Interviewer: The target is a cytochrome b5 heme-binding domain-containing protein from leotiomyceta.

Target sequence: MGDEDIIPAAEIKRHNSKGDLWLTIHGNVYDVSDFMTEHPGGEDALLSQAELDATDAFEDVGHSRDARALLETFEKGKSDKMQAVSIIHQPAE

Starting nanobody, numbered sequentially: QVQLQESGGGLVQAGGSLRLSCAVSGSDVRINLMDWYRQAPGKQRELVASLYGKRIIRYADSVKGRFTITRDNAKNTVYLQMNSLKPEDTAVYYCHANNNVGLFTYDDEGYWGQGTQVTVSS

Predicted structure:
């Protein structure tokens, strides 16, 4: 299976608004567009991660098994790690 | 305190149908995740069907096309319609629910029912 579903960072970043939002977590891409209006923490919590690598923000919460299982429902593919790495400079803070 | 009560299990012949129900009680908590899991003897508990909110649904591959999860929001009750049952569907079926499943914000652990036995004879 592997790498056939690679999604370019530029494509991911186009999905950055209410009703059309894709997120990147651990190198995987998730379409949370339909989930946003039902999200108990509000849509802004999701929108704050638009166009970013959301891995640290996701793991800092310490999400439950239920949250991790729900996330899998939205999976679309893998991010283009080479472009994501070259854009984001390693640890500034 | 939230409590989940499964019902509708029993003995049924292969090819038959059962409808499981899971009612939520103990508070006026809005449940946003309702799942069915099952566990056969000697096996790990596995997800069967999941319903988040109104329309976000996932099924295990082994039950797709045969099982349907639905919800009655007015009664805080989820149903699992099980058609074309096979001996391999024999298991204890557990209801699972969570009232606070979110991303990037606080989320809770869920709640489990005590289970209902489904036995499918050949």

Designer: All structures and outcomes here come from computational prediction and may not reflect real binding.

Interviewer: The first trial makes L103Y and E109Q in the binder's CDR3. Leu103 packs against the target's Phe35 and Leu46, its backbone hydrogen-bonding to His39, while Glu109 touches target Ser64. How would these substitutions change the interaction?

Designer: They would weaken it greatly, the model predicts. No reliable pose emerges. Tyrosine may be too large and polar for leucine's hydrophobic niche, though E109Q could contribute.

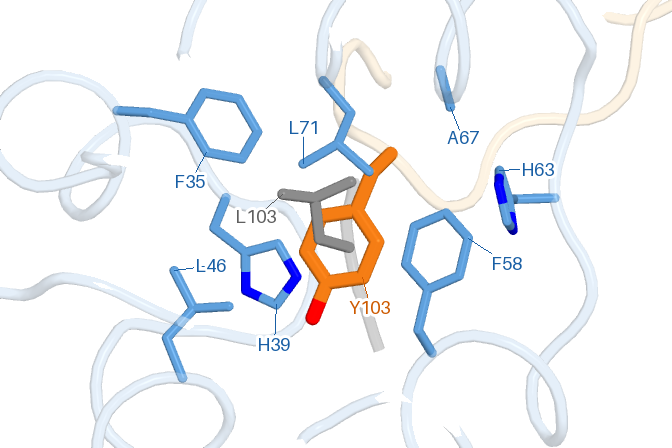
L103Y near target Phe35, His39 and Leu46, with the old side chain gray, the new one orange and target residues blue. Each close-up shows one of several predicted models, with close polar atoms joined by dashes; the text goes by what most predictions agree on, which may be fewer bonds.

Interviewer: Next, L103N comes with I56Y in CDR2, where Ile56 rests on target Phe35 and Phe74. How does the binder compare with the baseline, still the starting design?

Designer: It is predicted to bind far worse, with no dependable placement. Both substitutions bring polar groups to hydrophobic contacts, a plausible cost.

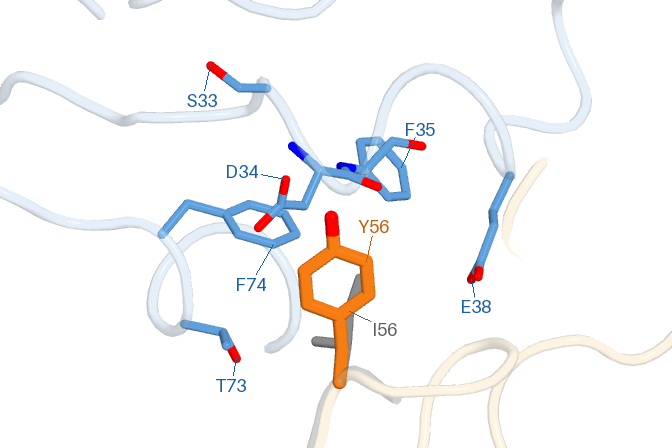
I56Y near target Phe35, Thr73 and Phe74.

Interviewer: Take L33K, Y52M, G53F and H96F. Leu33 in CDR1 touches target Asp66, which His96 hydrogen-bonds. Tyr52 lies against target Phe35 and Leu70, and Gly53 grazes Glu38. Does stronger binding result?

Designer: No, predicted binding weakens sharply and the pose is uncertain. Losing Tyr52's ring or His96's hydrogen bond could each matter.

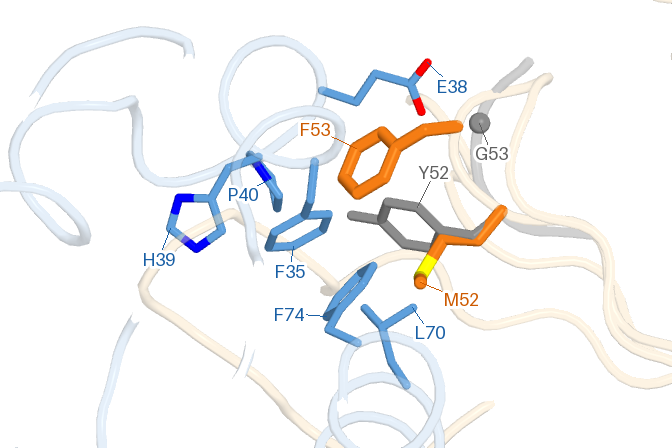
Y52M and G53F near target Phe35, Glu38 and Leu70.

Interviewer: Arg58 in CDR2 hydrogen-bonds to the backbone of target Ala69, and Glu109 meets target Ser64. What do R58L and E109Y do to binding?

Designer: They weaken it in the prediction, leaving no trustworthy pose. Leucine cannot make that hydrogen bond, but its effect is inseparable from the tyrosine's.

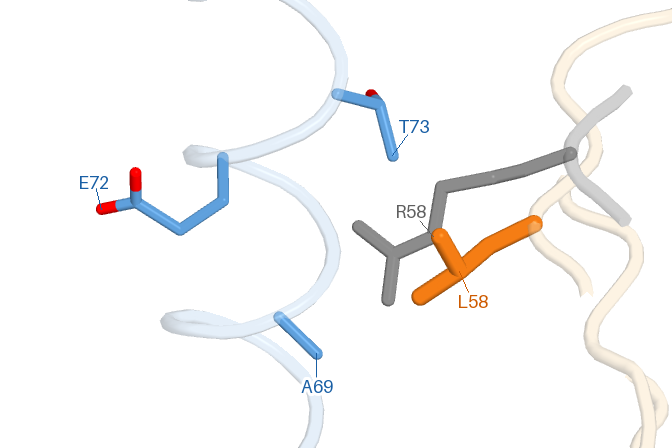
R58L near target Ala69, Glu72 and Thr73.

Interviewer: Consider V29S, R30G, N100D and T105I. Val29 and Arg30 in CDR1 have no steady contacts. In CDR3, Asn100 brushes target Pro40 and Thr105 sits on target Gly41. How would the interaction change?

Designer: It would strengthen, by prediction, so all four enter the baseline. Ile105 covers target His39, Pro40 and Gly41, suggesting this loop suits a larger hydrophobic partner. Asp100 still only brushes Pro40, and Ser29 and Gly30 stay clear. Binder Val101 loses target Leu70, and Phe104 loses target Ile25.

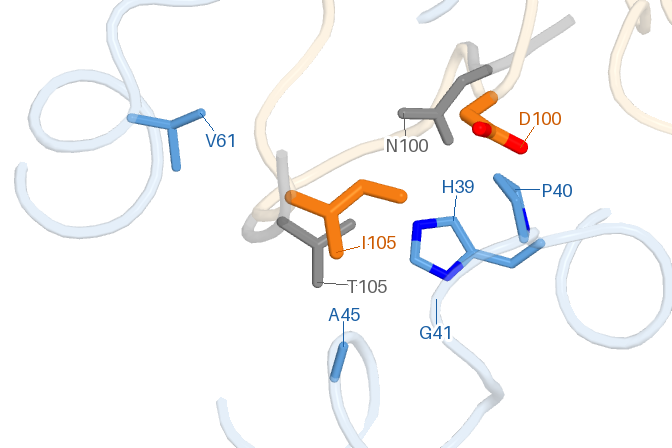
T105I and N100D near target His39, Pro40 and Gly41.

Interviewer: Ile56 now packs against target Thr73 and Phe74, and Asn98 hydrogen-bonds to target Asp66. Following I56W and N98R, how does the binder compare?

Designer: Its modelled binding is much worse, without a settled pose. Arginine could in principle pair with aspartate, but either new side chain may be too bulky.

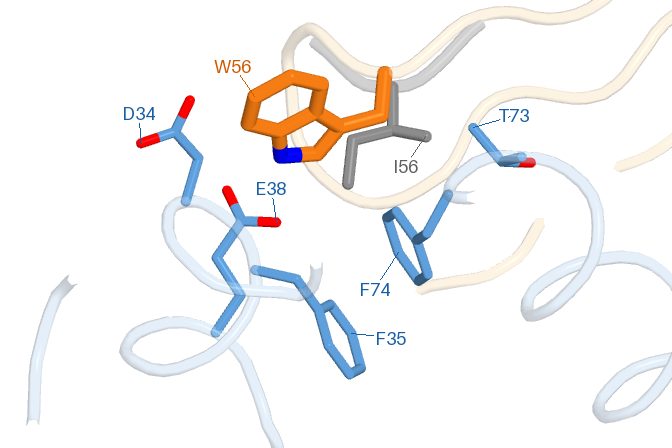
I56W near target Phe35, Thr73 and Phe74.

Interviewer: D100N and I105T restore two original residues, replacing the aspartate beside target Pro40 and the isoleucine over His39 to Gly41. Is binding stronger?

Designer: No, it is predicted to weaken. Thr105 only skims that loop, and Asn100 grazes Pro40 as before. Binder Lys54 gains a backbone hydrogen bond to target Glu38, while Asp107 loses its bond to target His63. So the reverted pair matters, and the packing points to Ile105 without isolating it.

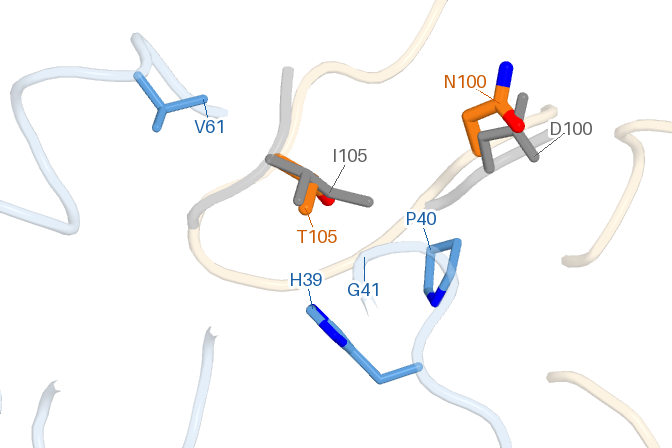
I105T and D100N near target His39, Pro40 and Gly41.

Interviewer: Now L33F, Y52F, N98H and G102Y. Leu33 and Asn98 meet target Asp66, Tyr52 covers target Phe35 and Leu70, and Gly102 lies lightly against target His39, Pro40, His63, Ala67 and Leu70. What happens to binding?

Designer: It drops steeply in the model, which cannot place the binder confidently. A glycine with so many neighbours probably leaves no room for a ring.

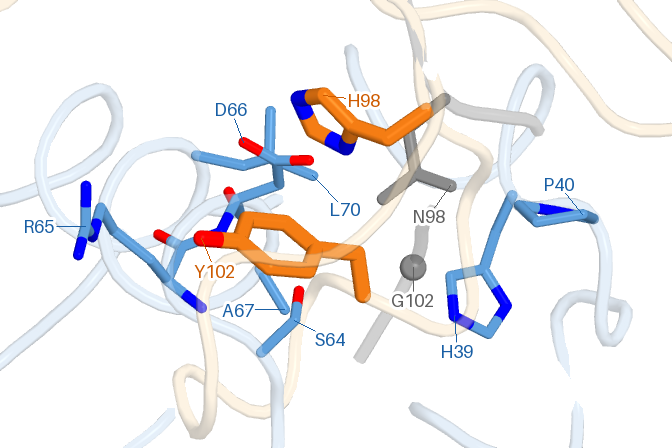
G102Y and N98H near target His39, Pro40 and Asp66.

Interviewer: Asn32 grazes target Pro40, Leu33 and Asp35 sit by target Asp66, and Tyr52 meets target Phe35 and Leu70. How would N32D, L33F, D35E and Y52W alter the interaction?

Designer: They would be expected to weaken it severely, and no clear pose remains. Glu35 keeps a negative charge that could repel Asp66, and the larger rings may crowd the interface.

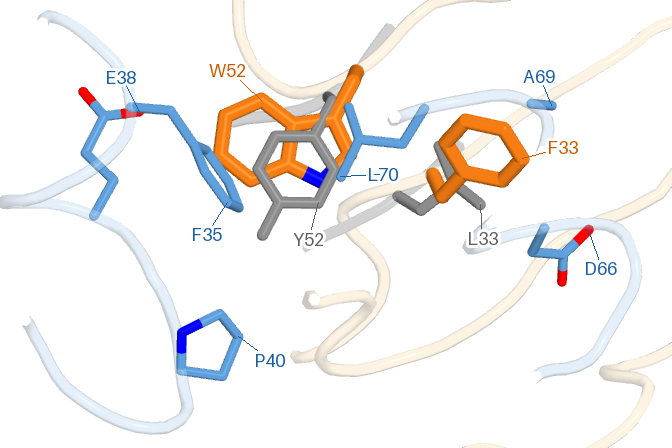
Y52W and L33F near target Phe35, Asp66 and Leu70.

Interviewer: This trial has L103Y, F104Y, Y106L and D108L. Leu103 packs against target Phe35, Leu46 and Leu71. Phe104 nestles among target Leu23, Leu46, Gln49, Ala54, Ala57 and Phe58, its backbone bonding to His63. Tyr106 and Asp108 graze target Val61 and Ser64, respectively. How does it compare?

Designer: Predicted binding is far below the baseline's, with the pose unresolved. I suspect the hydroxyls at 103 and 104, since burying polar groups in a greasy pocket is costly.

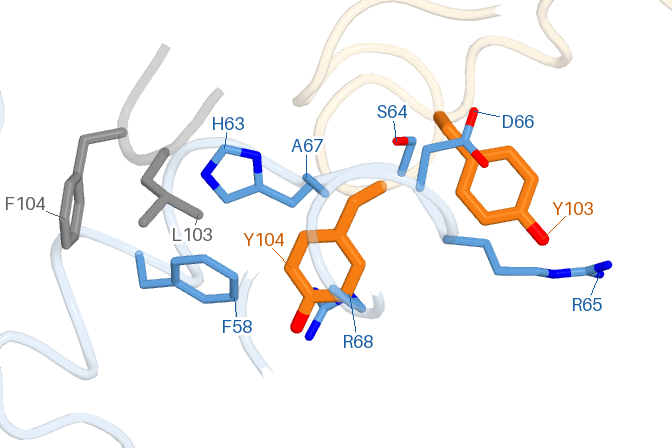
F104Y and L103Y near target Phe58, His63 and Ala67.

Interviewer: Tyr52 rests on target Phe35 and Leu70, and Ile105 on the target's Pro40 loop. Do Y52D and I105G improve binding?

Designer: No, computed binding falls heavily, with no convincing pose. Both remove hydrophobic surface, and aspartate would put a charge against nonpolar residues.

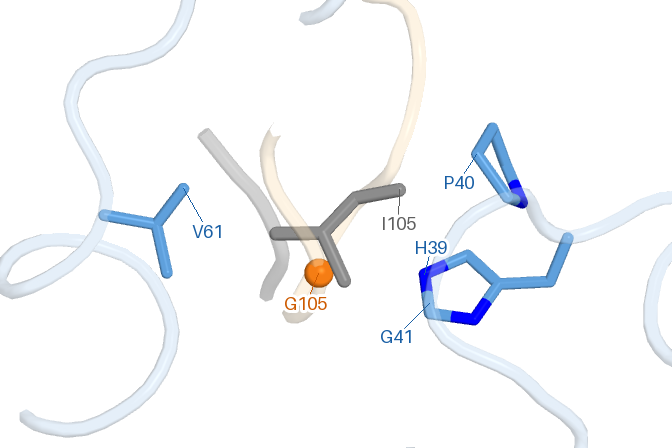
I105G near target His39, Pro40 and Gly41.

Interviewer: Arg55 in CDR2 forms a salt bridge with target Glu38, and Asn98 hydrogen-bonds to target Asp66. What do R55S and N98D do?

Designer: They weaken predicted binding. Ser55 has no steady contact, and Asp98 sits against the like-charged Asp66. The lost bridge and the repulsion in this pose could both contribute.

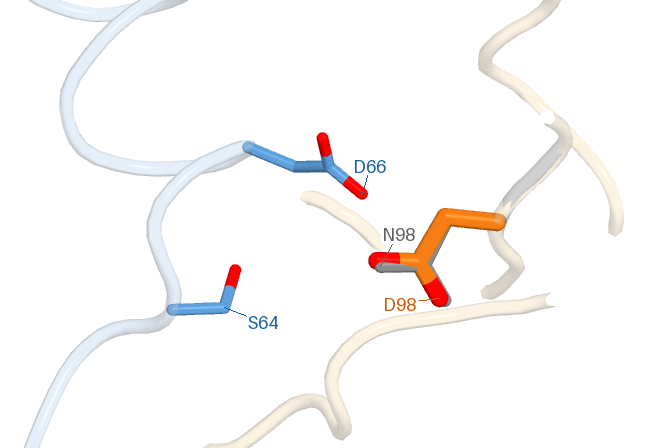
N98D near target Ser64 and Asp66.

Interviewer: Next are L33R, Y52V, L103I and D108L. Leu33 touches target Asp66, Tyr52 and Leu103 both contact target Phe35, and Asp108 grazes target Ser64. How would the interaction respond?

Designer: It would weaken greatly, according to the model, and the placement is unreliable. Valine offers less surface than tyrosine, and isoleucine branches differently from leucine, so hydrophobicity alone may not suffice.

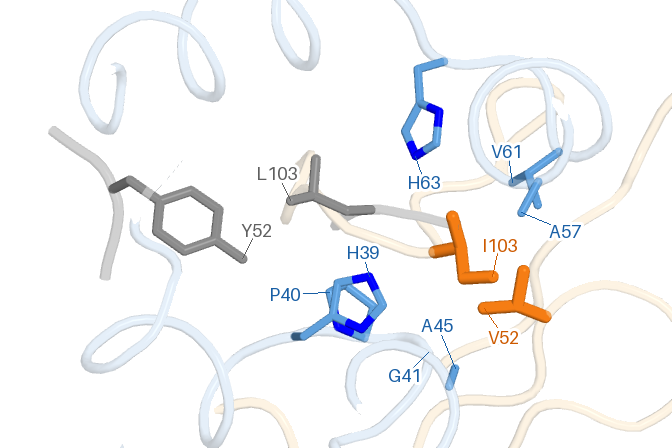
L103I and Y52V, with target His39, Ala45 and Val61 among the residues drawn.

Interviewer: Arg58 bonds to target Ala69's backbone, and Asn98 to target Asp66. Following R58D and N98D, how does the binder compare?

Designer: It is predicted to bind better, and becomes the baseline. Asp58 makes a salt bridge with target Arg65, while Asp98 has no steady contact. Binder Leu47, in the framework, gains packing on Arg65, and Arg55 on target Thr73 and Phe74. Binder Ile56 loses Phe74, and His96 loses its hold on Asp66. The new charge pair is the likeliest benefit, and the shifted contacts may spare Asp98 its earlier repulsion.

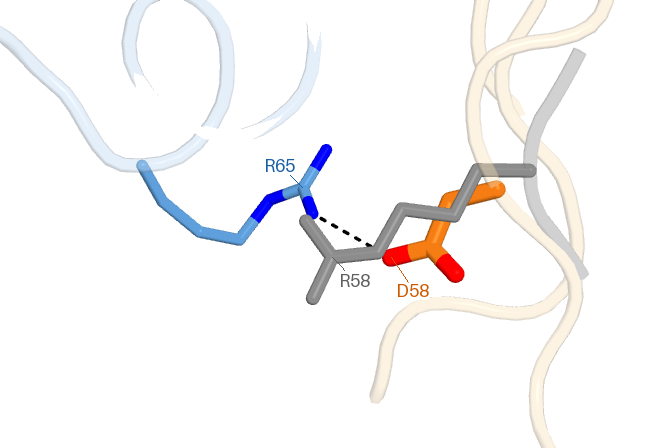
R58D beside target Arg65.

Interviewer: Neither Asp28 in CDR1 nor Lys54 in CDR2 has a steady target contact. Do D28T and K54S bring stronger binding?

Designer: No, modelled binding is much weaker. Neither new residue holds the target, so direct contacts don't explain it. Elsewhere, binder Arg55 loses target Glu38 and Phe74, and Val101 loses target Asp66. New contacts from binder Tyr52, Asp58 and Val101 to target His39, Ala69 and Leu70, respectively, apparently don't compensate.

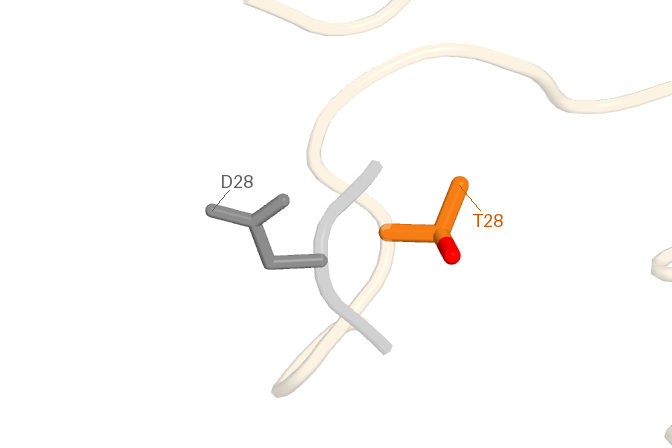
D28T, with no target residue close enough to draw.

Interviewer: Leu33 and, faintly, His96 touch target Asp66. Tyr52 covers target Phe35 and Leu70, and Asp107 hydrogen-bonds to target Ser64. What do L33I, Y52G, H96Y and D107N do?

Designer: They weaken predicted binding drastically, and the pose is indeterminate. Removing Tyr52's entire side chain is one plausible cause.

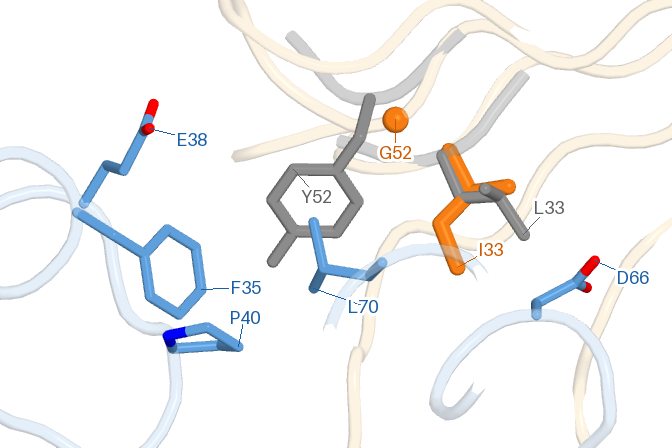
Y52G and L33I near target Phe35, Asp66 and Leu70.

Interviewer: Gly102 lies close to target His39 and His63, and Phe104 fills the pocket lined by target Leu23, Leu46 and Phe58. How would G102N and F104S change things?

Designer: The expected interaction is far weaker, with no credible pose. Serine would leave the pocket mostly empty, and asparagine may crowd the glycine's spot.

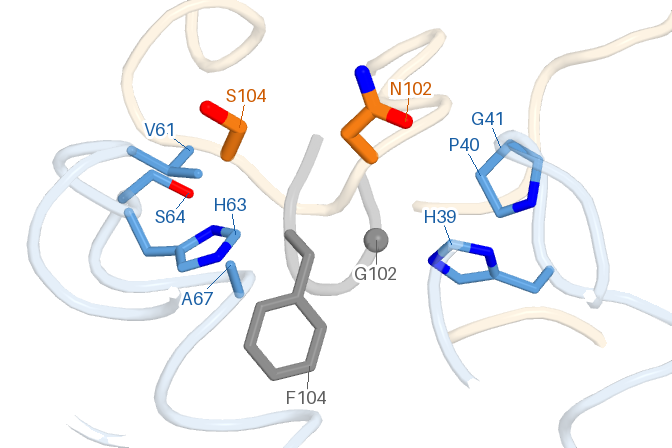
F104S and G102N near target His39, Val61 and His63.

Interviewer: Take N32W, S50P, R55T and I56Y. Asn32 grazes target Glu38 and Pro40, Ser50 target Arg65 and Asp66, and Ile56 target Thr73. Arg55 pairs with target Glu38 and packs against Thr73 and Phe74. How does this compare with the baseline?

Designer: It is predicted to bind far worse, again without a firm pose. Threonine cannot form the salt bridge, and proline may distort the binder's strand.

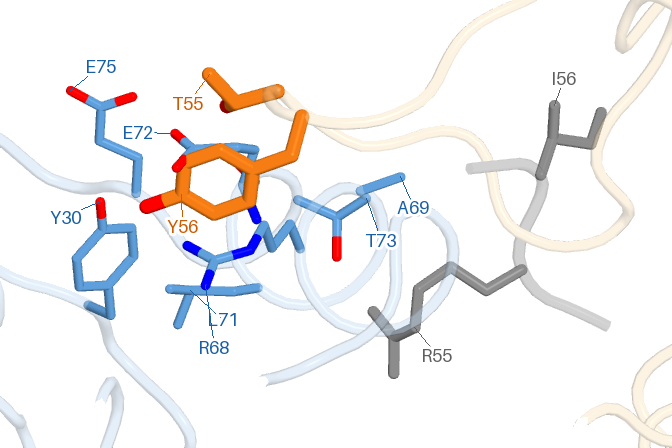
R55T and I56Y near target Ala69, Glu72 and Thr73.

Interviewer: Which design is best overall?

Designer: The one carrying V29S, R30G, R58D, N98D, N100D and T105I. Its predicted binding is far better than the starting design's, with moderate confidence in the interface.

Final sequence: QVQLQESGGGLVQAGGSLRLSCAVSGSDSGINLMDWYRQAPGKQRELVASLYGKRIIDYADSVKGRFTITRDNAKNTVYLQMNSLKPEDTAVYYCHADNDVGLFIYDDEGYWGQGTQVTVSS

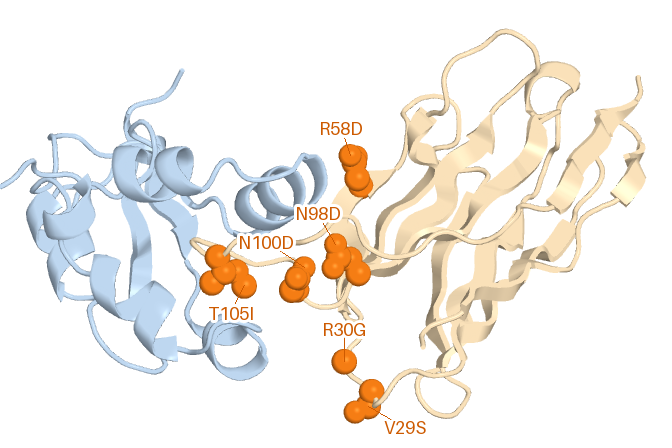
The final complex, target pale blue and binder pale orange, with side chains that differ from the start as orange spheres.

Interviewer: What does this target want from a binder?

Designer: The predictions favor a hydrophobic CDR3 tip. Binder Phe104 fills the pocket around target Leu23, Leu46 and Phe58, Leu103 meets target Phe35, Leu46, Leu71 and Phe74, and their backbones bond to target His63 and His39, respectively. Glycine suits binder position 102, isoleucine at 105 covers the target's Pro40 loop, and tyrosine at 52 lies against target Phe35 and Leu70.

Around that core they favor complementary polar partners: binder Arg55 for target Glu38, Asp58 for target Arg65, and Asp107 for target Ser64. They disfavor polar side chains at 103 and 104, bulk at 102, large rings at 56, shrinking 105 and replacing Tyr52. Residues without steady contacts aren't necessarily free to change, either. Since every trial combines substitutions, each single-position preference remains an inference.